Antibody Fv mutations against fungal TFB5

The target was the fungal general transcription and DNA repair factor IIH subunit TFB5.

Target sequence: MLTPVDATGVLVQCDPSIKAIINKIDAARNDFIVEDLDDETVLIKETKMAELKERLKEELRDTVKEAEESESD

Starting Fv, with the heavy chain (HC) and light chain (LC) each numbered sequentially: VH: QVQLQESGPGLVKPSETLSLTCTVSGFSVSNADLHWVRQAPGKGLEWLGVIDMTFIIIYNTPFTSRLTISVDTSKNQFSLKLSSVTAADTAVYYCAREEDSALDHWGQGTLVTVSS VL: EIVLTQSPDFQSVTPKEKVTITCRASQSVGYYLHWYQQKPDQSPKLLIKHTTELESGIPSRFSGSGSGTDFTLTINSLEAEDAATYYCQQDFSPPTTFGQGTKLEIK

The predicted pose of the binder on its target:
């Protein structure tokens, strides 16, 4: 099975705007982030990477729709 | 009709930065996870890193201090920069698309030689 | 990091024979194990994803089996064009890793 040890982390790099969204996703239960390294880098629980990716897709989809609606007006 | 094609200089001097671009057609770079993989002459495949469709980037551990992966959505391209190269970085470099966990489409590969 | 060890490193084979290549993972990868074929001077080509799923356009003589740590690629009745190097890859846990490769030659 299935899940690695929770202390094992994946080093993730992203723009600060994406990093802020990751922090928002983690805020409820602190169950994604192992260590917050800097504005563009964070260590994420290996067992939570798939869920984080899905949550980010949702957040980014919503953000893109808001920007497109503003431009269209 | 998915296609990926690597481009960039074939010769790089030691200590300089290797820079490659992957041009993508048949899909948007924002709709797929995109990988860089290399293969030293006569050797096996070595994964370098990925930029996923949420634009987070994961690098293979030995490369975290030297490797930069980036995307340009307006040109439908993603790029690799590897700093401080040595002869050990001589390889064929591939870009590849991930679909359903597997690398289903690969570029043709480009040989980069690091030599004085 | 999960190490994938393939066996054998080399195999010289007569056409029409059954060929078996194994891949062993240092820890369980579930079913997130993929197989690639690479012919000389060509890019890798996906053969099988998720242990058993034959990729579109790949001949039915190729099959995969296994789970967890032990996986097998089988070529049922080898063709001359199957001379290549074969790699397994796990995508269960970052960093994704490849086996060292198995080179098949035609006798």
């Amino acid at each position: 099975m299935l899940t690695p040890v929770d202390a094992t982390g994946v080093l993730v790099q992203c723009d600060p705007s994406i990093k802020a969204i990751i922090n928002k996703i983690d805020a409820a239960r602190n169950d994604f982030i192992v260590e917050d390294l800097d504005d563009e880098t964070v260590l994420i629980k290996e067992t939570k990477m798939a869920e984080l990716k899905e949550r980010l897709k949702e957040e980014l989809r919503d953000t893109v729709k808001e920007a497109e609606e503003s431009e269209s007006d | 009709q998915v296609q990926l094609q690597e481009s960039g200089p074939g010769l790089v001097k030691p200590s300089e930065t290797l820079s490659l671009t992957c041009t993508v057609s048949g899909f948007s770079v924002s709709n797929a996870d995109l990988h860089w993989v290399r293969q030293a002459p006569g050797k096996g495949l070595e994964w370098l890193g990925v930029i996923d469709m949420t634009f987070i980037i994961i690098y293979n551990t030995p490369f975290t201090s030297r490797l930069t992966i980036s995307v340009d959505t307006s040109k439908n391209q993603f790029s690799l920069k590897l700093s401080s190269v040595t002869a050990a970085d001589t390889a064929v470099y591939y870009c590849a698309r991930e679909e359903d966990s597997a690398l289903d489409h690969w570029g043709q590969g480009t040989l980069v030689t690091v030599s004085s | 990091e999960i190490v994938l060890t393939q066996s054998p490193d080399f195999q010289s084979v007569t056409p029409k024979e059954k060929v078996t290549i194994t891949c062993r993972a240092s820890q369980s990868v579930g079913y997130y194990l993929h197989w690639y074929q690479q012919k000389p001077d060509q890019s890798p080509k996906l053969l099988i994803k998720h242990t058993t799923e034959l990729e579109s356009g790949i001949p039915s003589r190729f099959s995969g089996s296994g789970s967890g740590t032990d996986f097998t690629l089988t070529i049922n009745s080898l063709e001359a064009e199957d001379a290549a190097t074969y790699y397994c890859q796990q995508d269960f846990s970052p960093p994704t890793t490849f086996g060292q490769g198995t080179k098949l030659e035609i006798k």

All structures and binding effects were computed, and none was measured.

Round 1. The mutation LC T51A shortened a CDR-L2 threonine that had no stable contact with the target. Carrying it, the binder was predicted to attach about as firmly as the starting design, which remained the running best. The alanine made no lasting contact either, so the position probably lay too far from the target for the lost hydroxyl and methyl groups to matter.

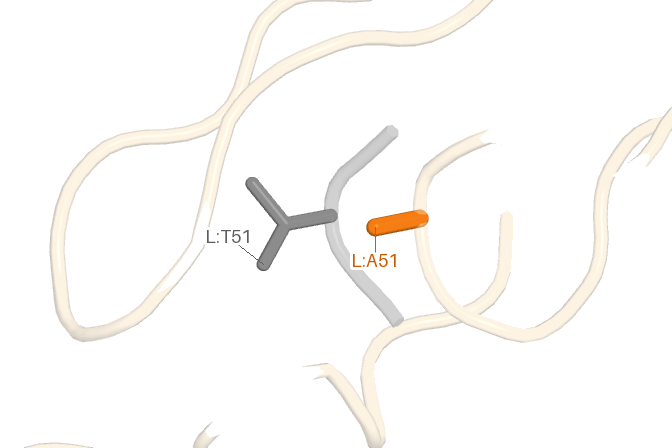
LC T51A, with the old side chain in gray and the new one in orange; target residues, blue in the close-ups, are too distant to appear here. Each close-up shows one of several predicted models, with close polar atoms joined by dashes; the description keeps to bonds found in a majority of the models.

Round 2. LC S93F put an aromatic ring in CDR-L3, where the serine had hydrogen-bonded to target E46 and rested against it. The variant was expected to come out behind the running best and was dropped. It could not be placed reliably on the target, so its contacts were unknown. A bulky side chain with no polar group was plausibly a poor neighbour for the glutamate's charge.

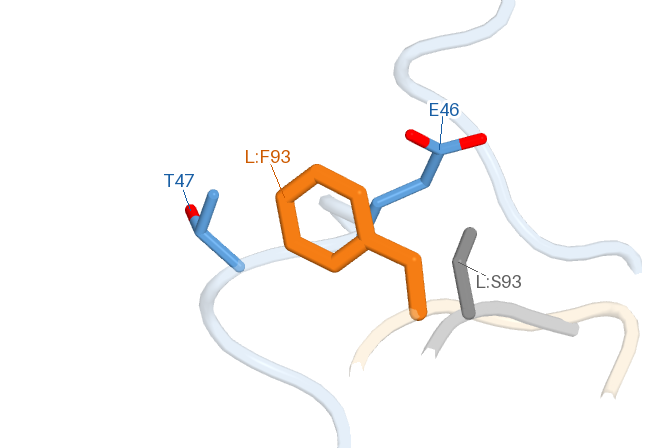
LC S93F with target E46 and T47.

Round 3. HC F55Y added a hydroxyl to a CDR-H2 phenylalanine that only grazed target Q13 and C14. Per the model, this probably left affinity about the same, and the phenylalanine stayed. The tyrosine packed against target I18, but that contact apparently offered little over the loose fit of the original ring.

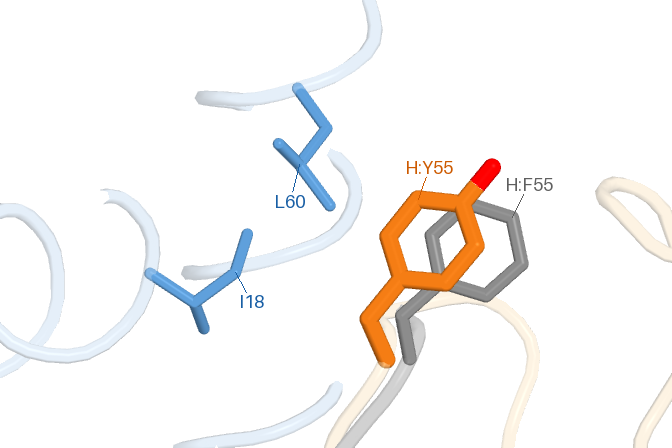
HC F55Y with target I18 and L60.

Round 4. LC S93T added a methyl group to the CDR-L3 serine that hydrogen-bonded to target E46. With threonine there, the binder was predicted to hold the target with roughly equal firmness, and the running best was unchanged. The threonine still lay against target E46, although the hydrogen bond was gone. In this design, a polar side chain touching the glutamate seemed sufficient even without that bond.

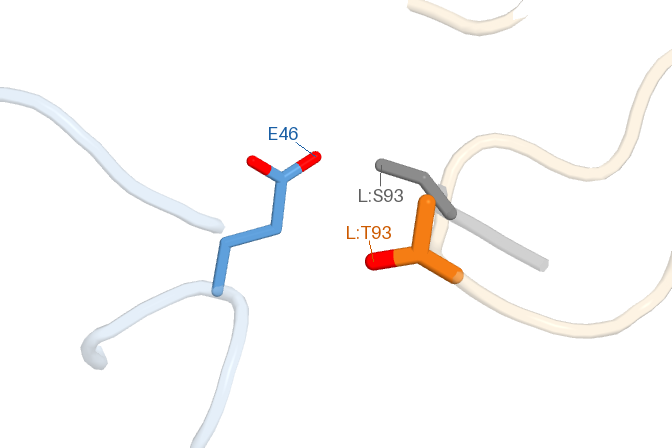
LC S93T beside target E46.

Round 5. HC I57A trimmed a CDR-H2 isoleucine that packed against target Q13 and shared a backbone-to-backbone hydrogen bond with it. The prediction put this variant behind the running best, so the isoleucine was kept. No dependable bound structure emerged. Alanine can form the same backbone bond, which pointed to the side chain as the cause: isoleucine offers more packing surface, and its beta-branching favors the extended shape needed to pair with a target strand.

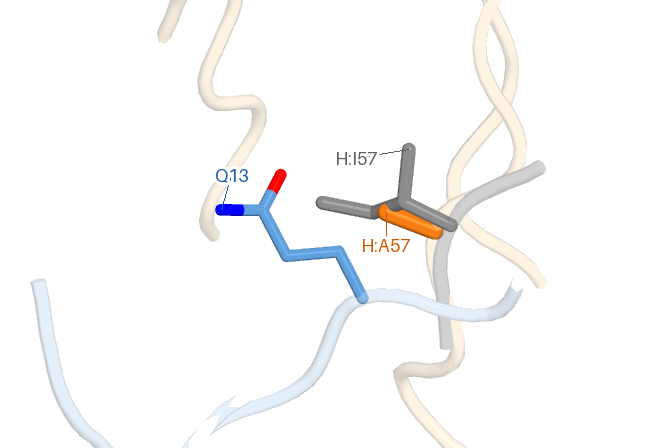
HC I57A beside target Q13.

Round 6. HC I56F enlarged the CDR-H2 isoleucine that sat against V12, on a strand of the target. According to the model, the mutation probably lowered affinity, and it was not kept. The variant's position on the target was uncertain. Since phenylalanine preserved the hydrophobic character, the likelier difficulty was fitting a wide, rigid ring into the space beside target V12.

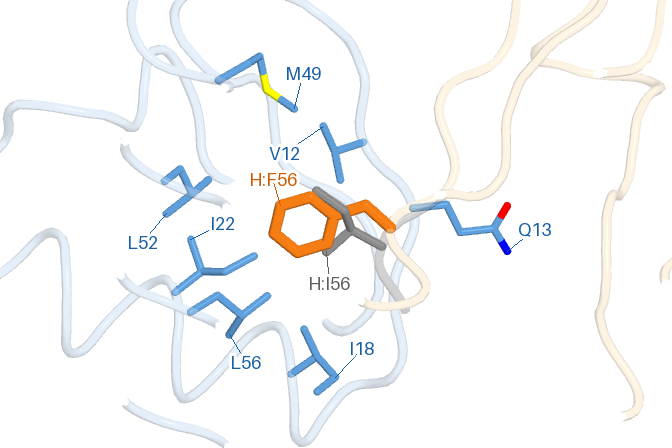
HC I56F among target V12, Q13, I18, I22, M49, L52 and L56.

Round 7. HC I58M replaced the CDR-H2 isoleucine that touched target V10 with a longer, unbranched side chain. Carrying the methionine, the binder was expected to attach less firmly, and the running best stood. The modelled complex was too uncertain to show new contacts. A compact, beta-branched residue may have both fitted against the valine and helped keep this stretch of CDR-H2 extended.

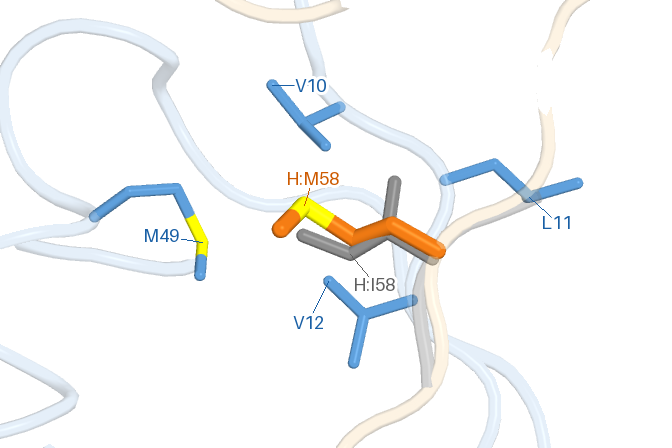
HC I58M with target V10, L11, V12 and M49.

Round 8. HC I56A cut the CDR-H2 side chain that contacted target V12 down to a methyl group. If tested, this variant was predicted to finish far behind the running best, and it was discarded. It had no well-defined placement on the target. The size of the loss suggested that HC position 56 supplied important hydrophobic packing, which alanine was too short to provide.

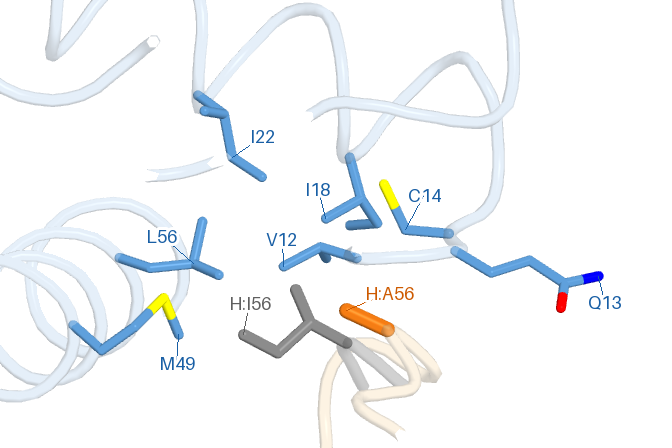
HC I56A among target V12, Q13, C14, I18, I22, M49 and L56.

Round 9. HC I56M exchanged the same isoleucine, the partner of target V12, for a flexible side chain of similar volume. Per the model, affinity probably changed little, so the mutation was not carried forward. The methionine kept target V12 and also reached target C14 and L56. Elsewhere, HC Y59 gained a backbone-to-backbone hydrogen bond with target L11, and LC P95 met target E46. However, HC T54 lost its packing against target L56 and K57, and HC I58 lost target V10. The interface seemed to accommodate methionine by shifting, with gains and losses roughly cancelling.

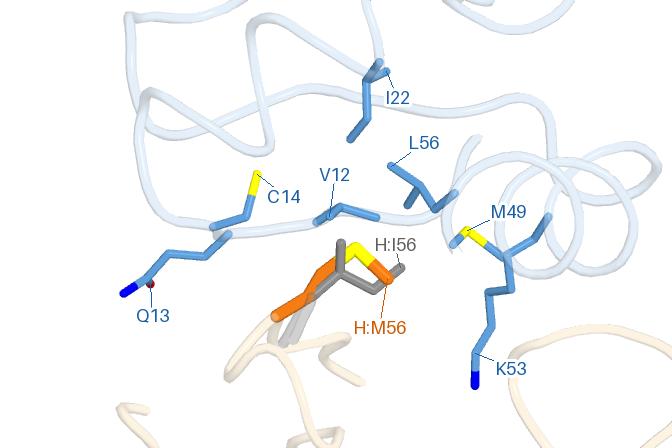
HC I56M among target V12, Q13, C14, I22, M49, K53 and L56.

Round 10. HC I58L swapped the CDR-H2 isoleucine next to target V10 for its isomer. The variant was expected to trail the running best and was set aside. The model gave no trustworthy arrangement of the complex. Leucine matches isoleucine in size and is similarly hydrophobic, but it branches one carbon farther from the backbone. Together with the methionine result, this suggested that HC position 58 depended on side-chain shape, probably the beta-branch.

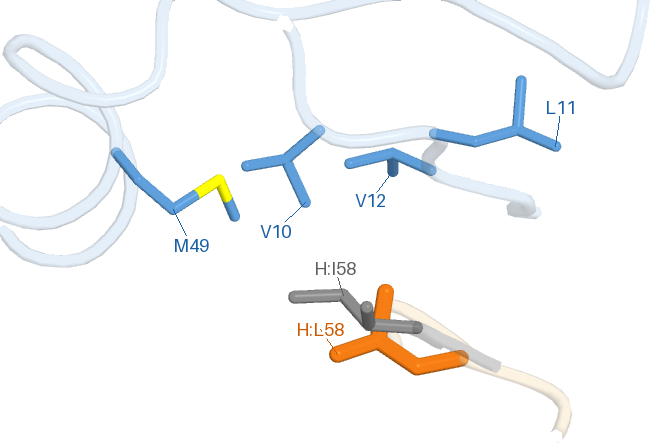
HC I58L with target V10, L11, V12 and M49.

Round 11. HC D33N removed the charge from a CDR-H1 aspartate that only brushed target K53. With this mutation, the binder was predicted to attach about as firmly as before, and the aspartate was retained. The asparagine had no persistent contact with the target. Any attraction between the aspartate and the lysine had presumably been weak, as is common for loose charge pairs exposed to water.

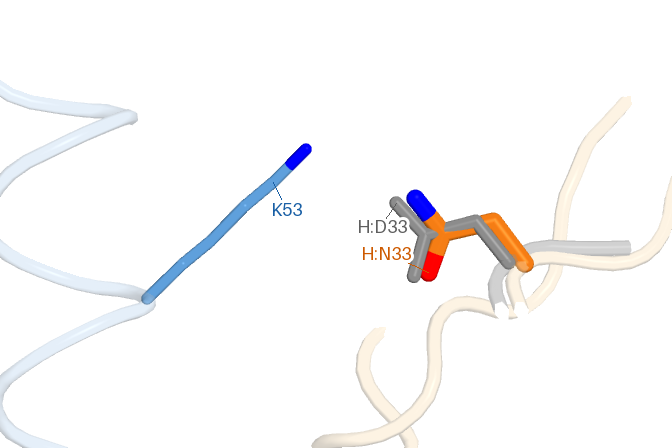
HC D33N near target K53.

Round 12. LC S93H placed an imidazole ring where the CDR-L3 serine had touched and hydrogen-bonded to target E46. The prediction put the variant level with the running best, which kept its serine. The histidine preserved both the packing and the hydrogen bond. A ring could therefore fit here in the model, and phenylalanine had more likely suffered from its lack of polarity than from size alone.

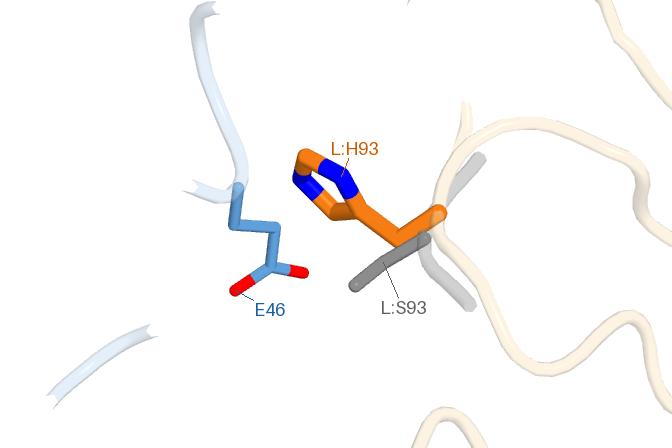
LC S93H beside target E46.

Round 13. LC P94S replaced a CDR-L3 proline that rested on target V10. Per the model, the mutation probably boosted affinity by a large margin, and the variant became the running best. The serine kept the contact with target V10 and added a hydrogen bond through the backbone to target E46, while HC Y59 lost its hydrogen bond to target Q13. Proline has no backbone NH to donate, so freeing that group near the glutamate was a likely source of the gain. Removing the ring may also have let the loop settle more comfortably. No other residue was tried here, so it was unclear whether serine itself mattered.

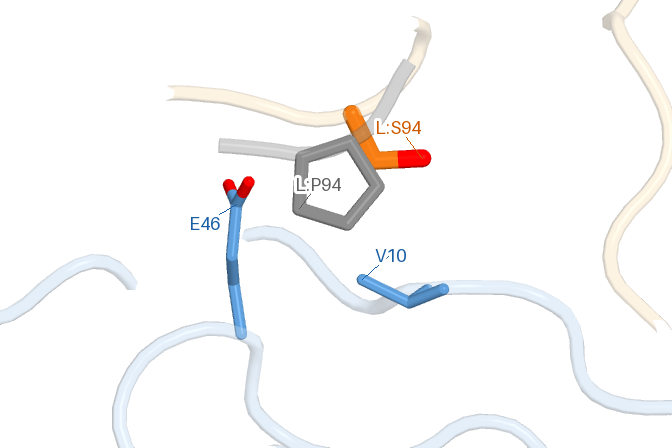
LC P94S with target V10 and E46.

Round 14. HC I56Y was made on the design carrying LC P94S, in which this CDR-H2 isoleucine touched target V12 and K53. The variant was expected to come out far behind the running best and was rejected. Its binding geometry could not be established. As with phenylalanine, an aromatic ring probably fitted poorly, and tyrosine may have paid a further cost for bringing a hydroxyl into hydrophobic surroundings.

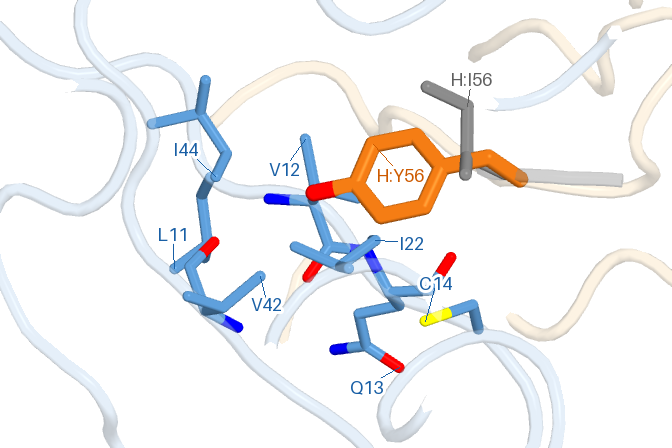
HC I56Y laid onto the earlier design's pose, with target L11, V12, Q13, C14, I22, V42 and I44.

Round 15. LC S93G, also made alongside LC P94S, removed the CDR-L3 side chain that hydrogen-bonded to target E46. Carrying glycine, the binder was predicted to attach far less firmly, and the serine stayed. The glycine made no stable contact with the target, and the changes spread to CDR-H2. HC T54 lost target L56 and K57, and HC I56 traded target V12 for I18. HC I58 picked up target M49, and HC Y59 formed a backbone-to-backbone hydrogen bond with target L11. Threonine had earlier given up the bond to target E46 without penalty, albeit beside the original proline. The likelier cause was thus the loss of all contact at LC position 93, perhaps combined with a more flexible loop.

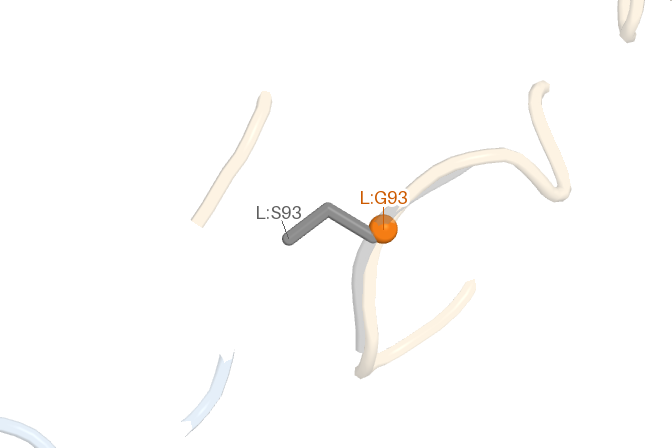
LC S93G, with the old binder laid onto the new pose and no target residue near enough to be drawn.

Round 16. HC I56L moved the branch point of the CDR-H2 side chain that touched target V12 and K53 in the running best. If tested, the variant was expected to come out ahead, and it became the running best, with LC P94S retained. The leucine packed against target V12, C14 and L56 and no longer touched target K53. Methionine had reached the same residues, but at the expense of contacts elsewhere, which leucine preserved. Its shape probably suited the space between the target's strand and helix without displacing neighbouring binder residues.

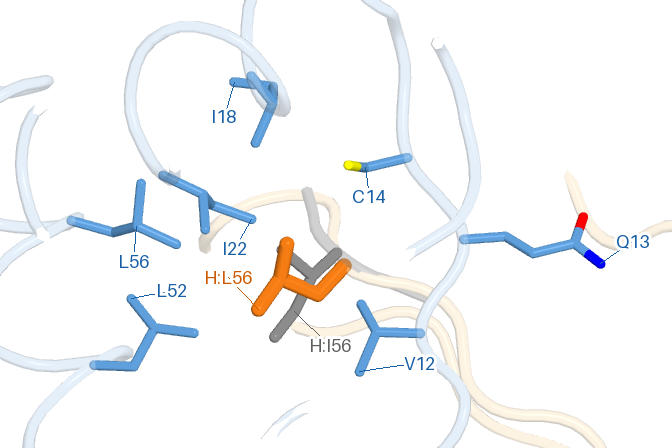
HC I56L among target V12, Q13, C14, I18, I22, L52 and L56.

The best design overall was HC I56L + LC P94S. It was predicted to bind far better than the starting Fv, with moderate confidence in the modelled interface.

Final sequence: VH: QVQLQESGPGLVKPSETLSLTCTVSGFSVSNADLHWVRQAPGKGLEWLGVIDMTFLIIYNTPFTSRLTISVDTSKNQFSLKLSSVTAADTAVYYCAREEDSALDHWGQGTLVTVSS VL: EIVLTQSPDFQSVTPKEKVTITCRASQSVGYYLHWYQQKPDQSPKLLIKHTTELESGIPSRFSGSGSGTDFTLTINSLEAEDAATYYCQQDFSSPTTFGQGTKLEIK

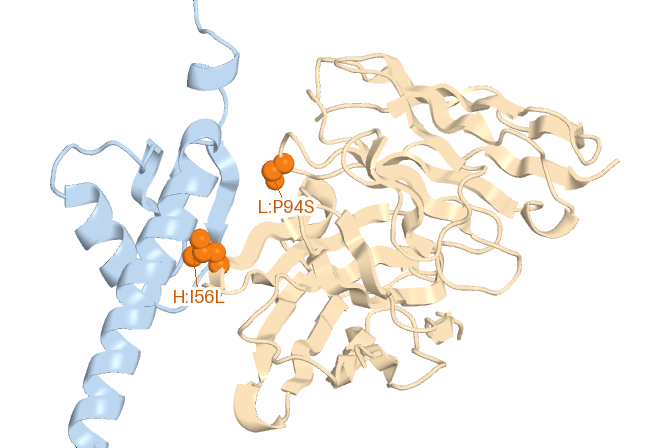
The whole final complex, with the target in pale blue, the binder in pale orange and the side chains of HC I56L + LC P94S as orange spheres.

The predictions favored a binder that laid CDR-H2 along the target strand from V10 to Q13. HC position 56 did best with a medium-sized aliphatic side chain, with leucine reaching target V12, C14 and L56; isoleucine and methionine were workable. Isoleucine was preferred over the alternatives tried at HC position 57, which paired with the backbone of target Q13, and at HC position 58, against target V10. Around this core, HC M53 touched target K57, HC T54 touched target L56 and K57, and HC Y59 touched target Q13, although these binder positions were never varied.

In CDR-L3, the predictions favored polar groups facing target E46: serine at LC position 93, where threonine and histidine were equivalent in the starting design, and serine in place of proline at LC position 94, probably for its free backbone NH. The mutations at the peripheral LC T51, HC D33 and HC F55 made little computed difference. The choices to avoid, per the model, were alanine or an aromatic ring at HC position 56, alanine at HC position 57, leucine or methionine at HC position 58, phenylalanine or glycine at LC position 93, and proline at LC position 94.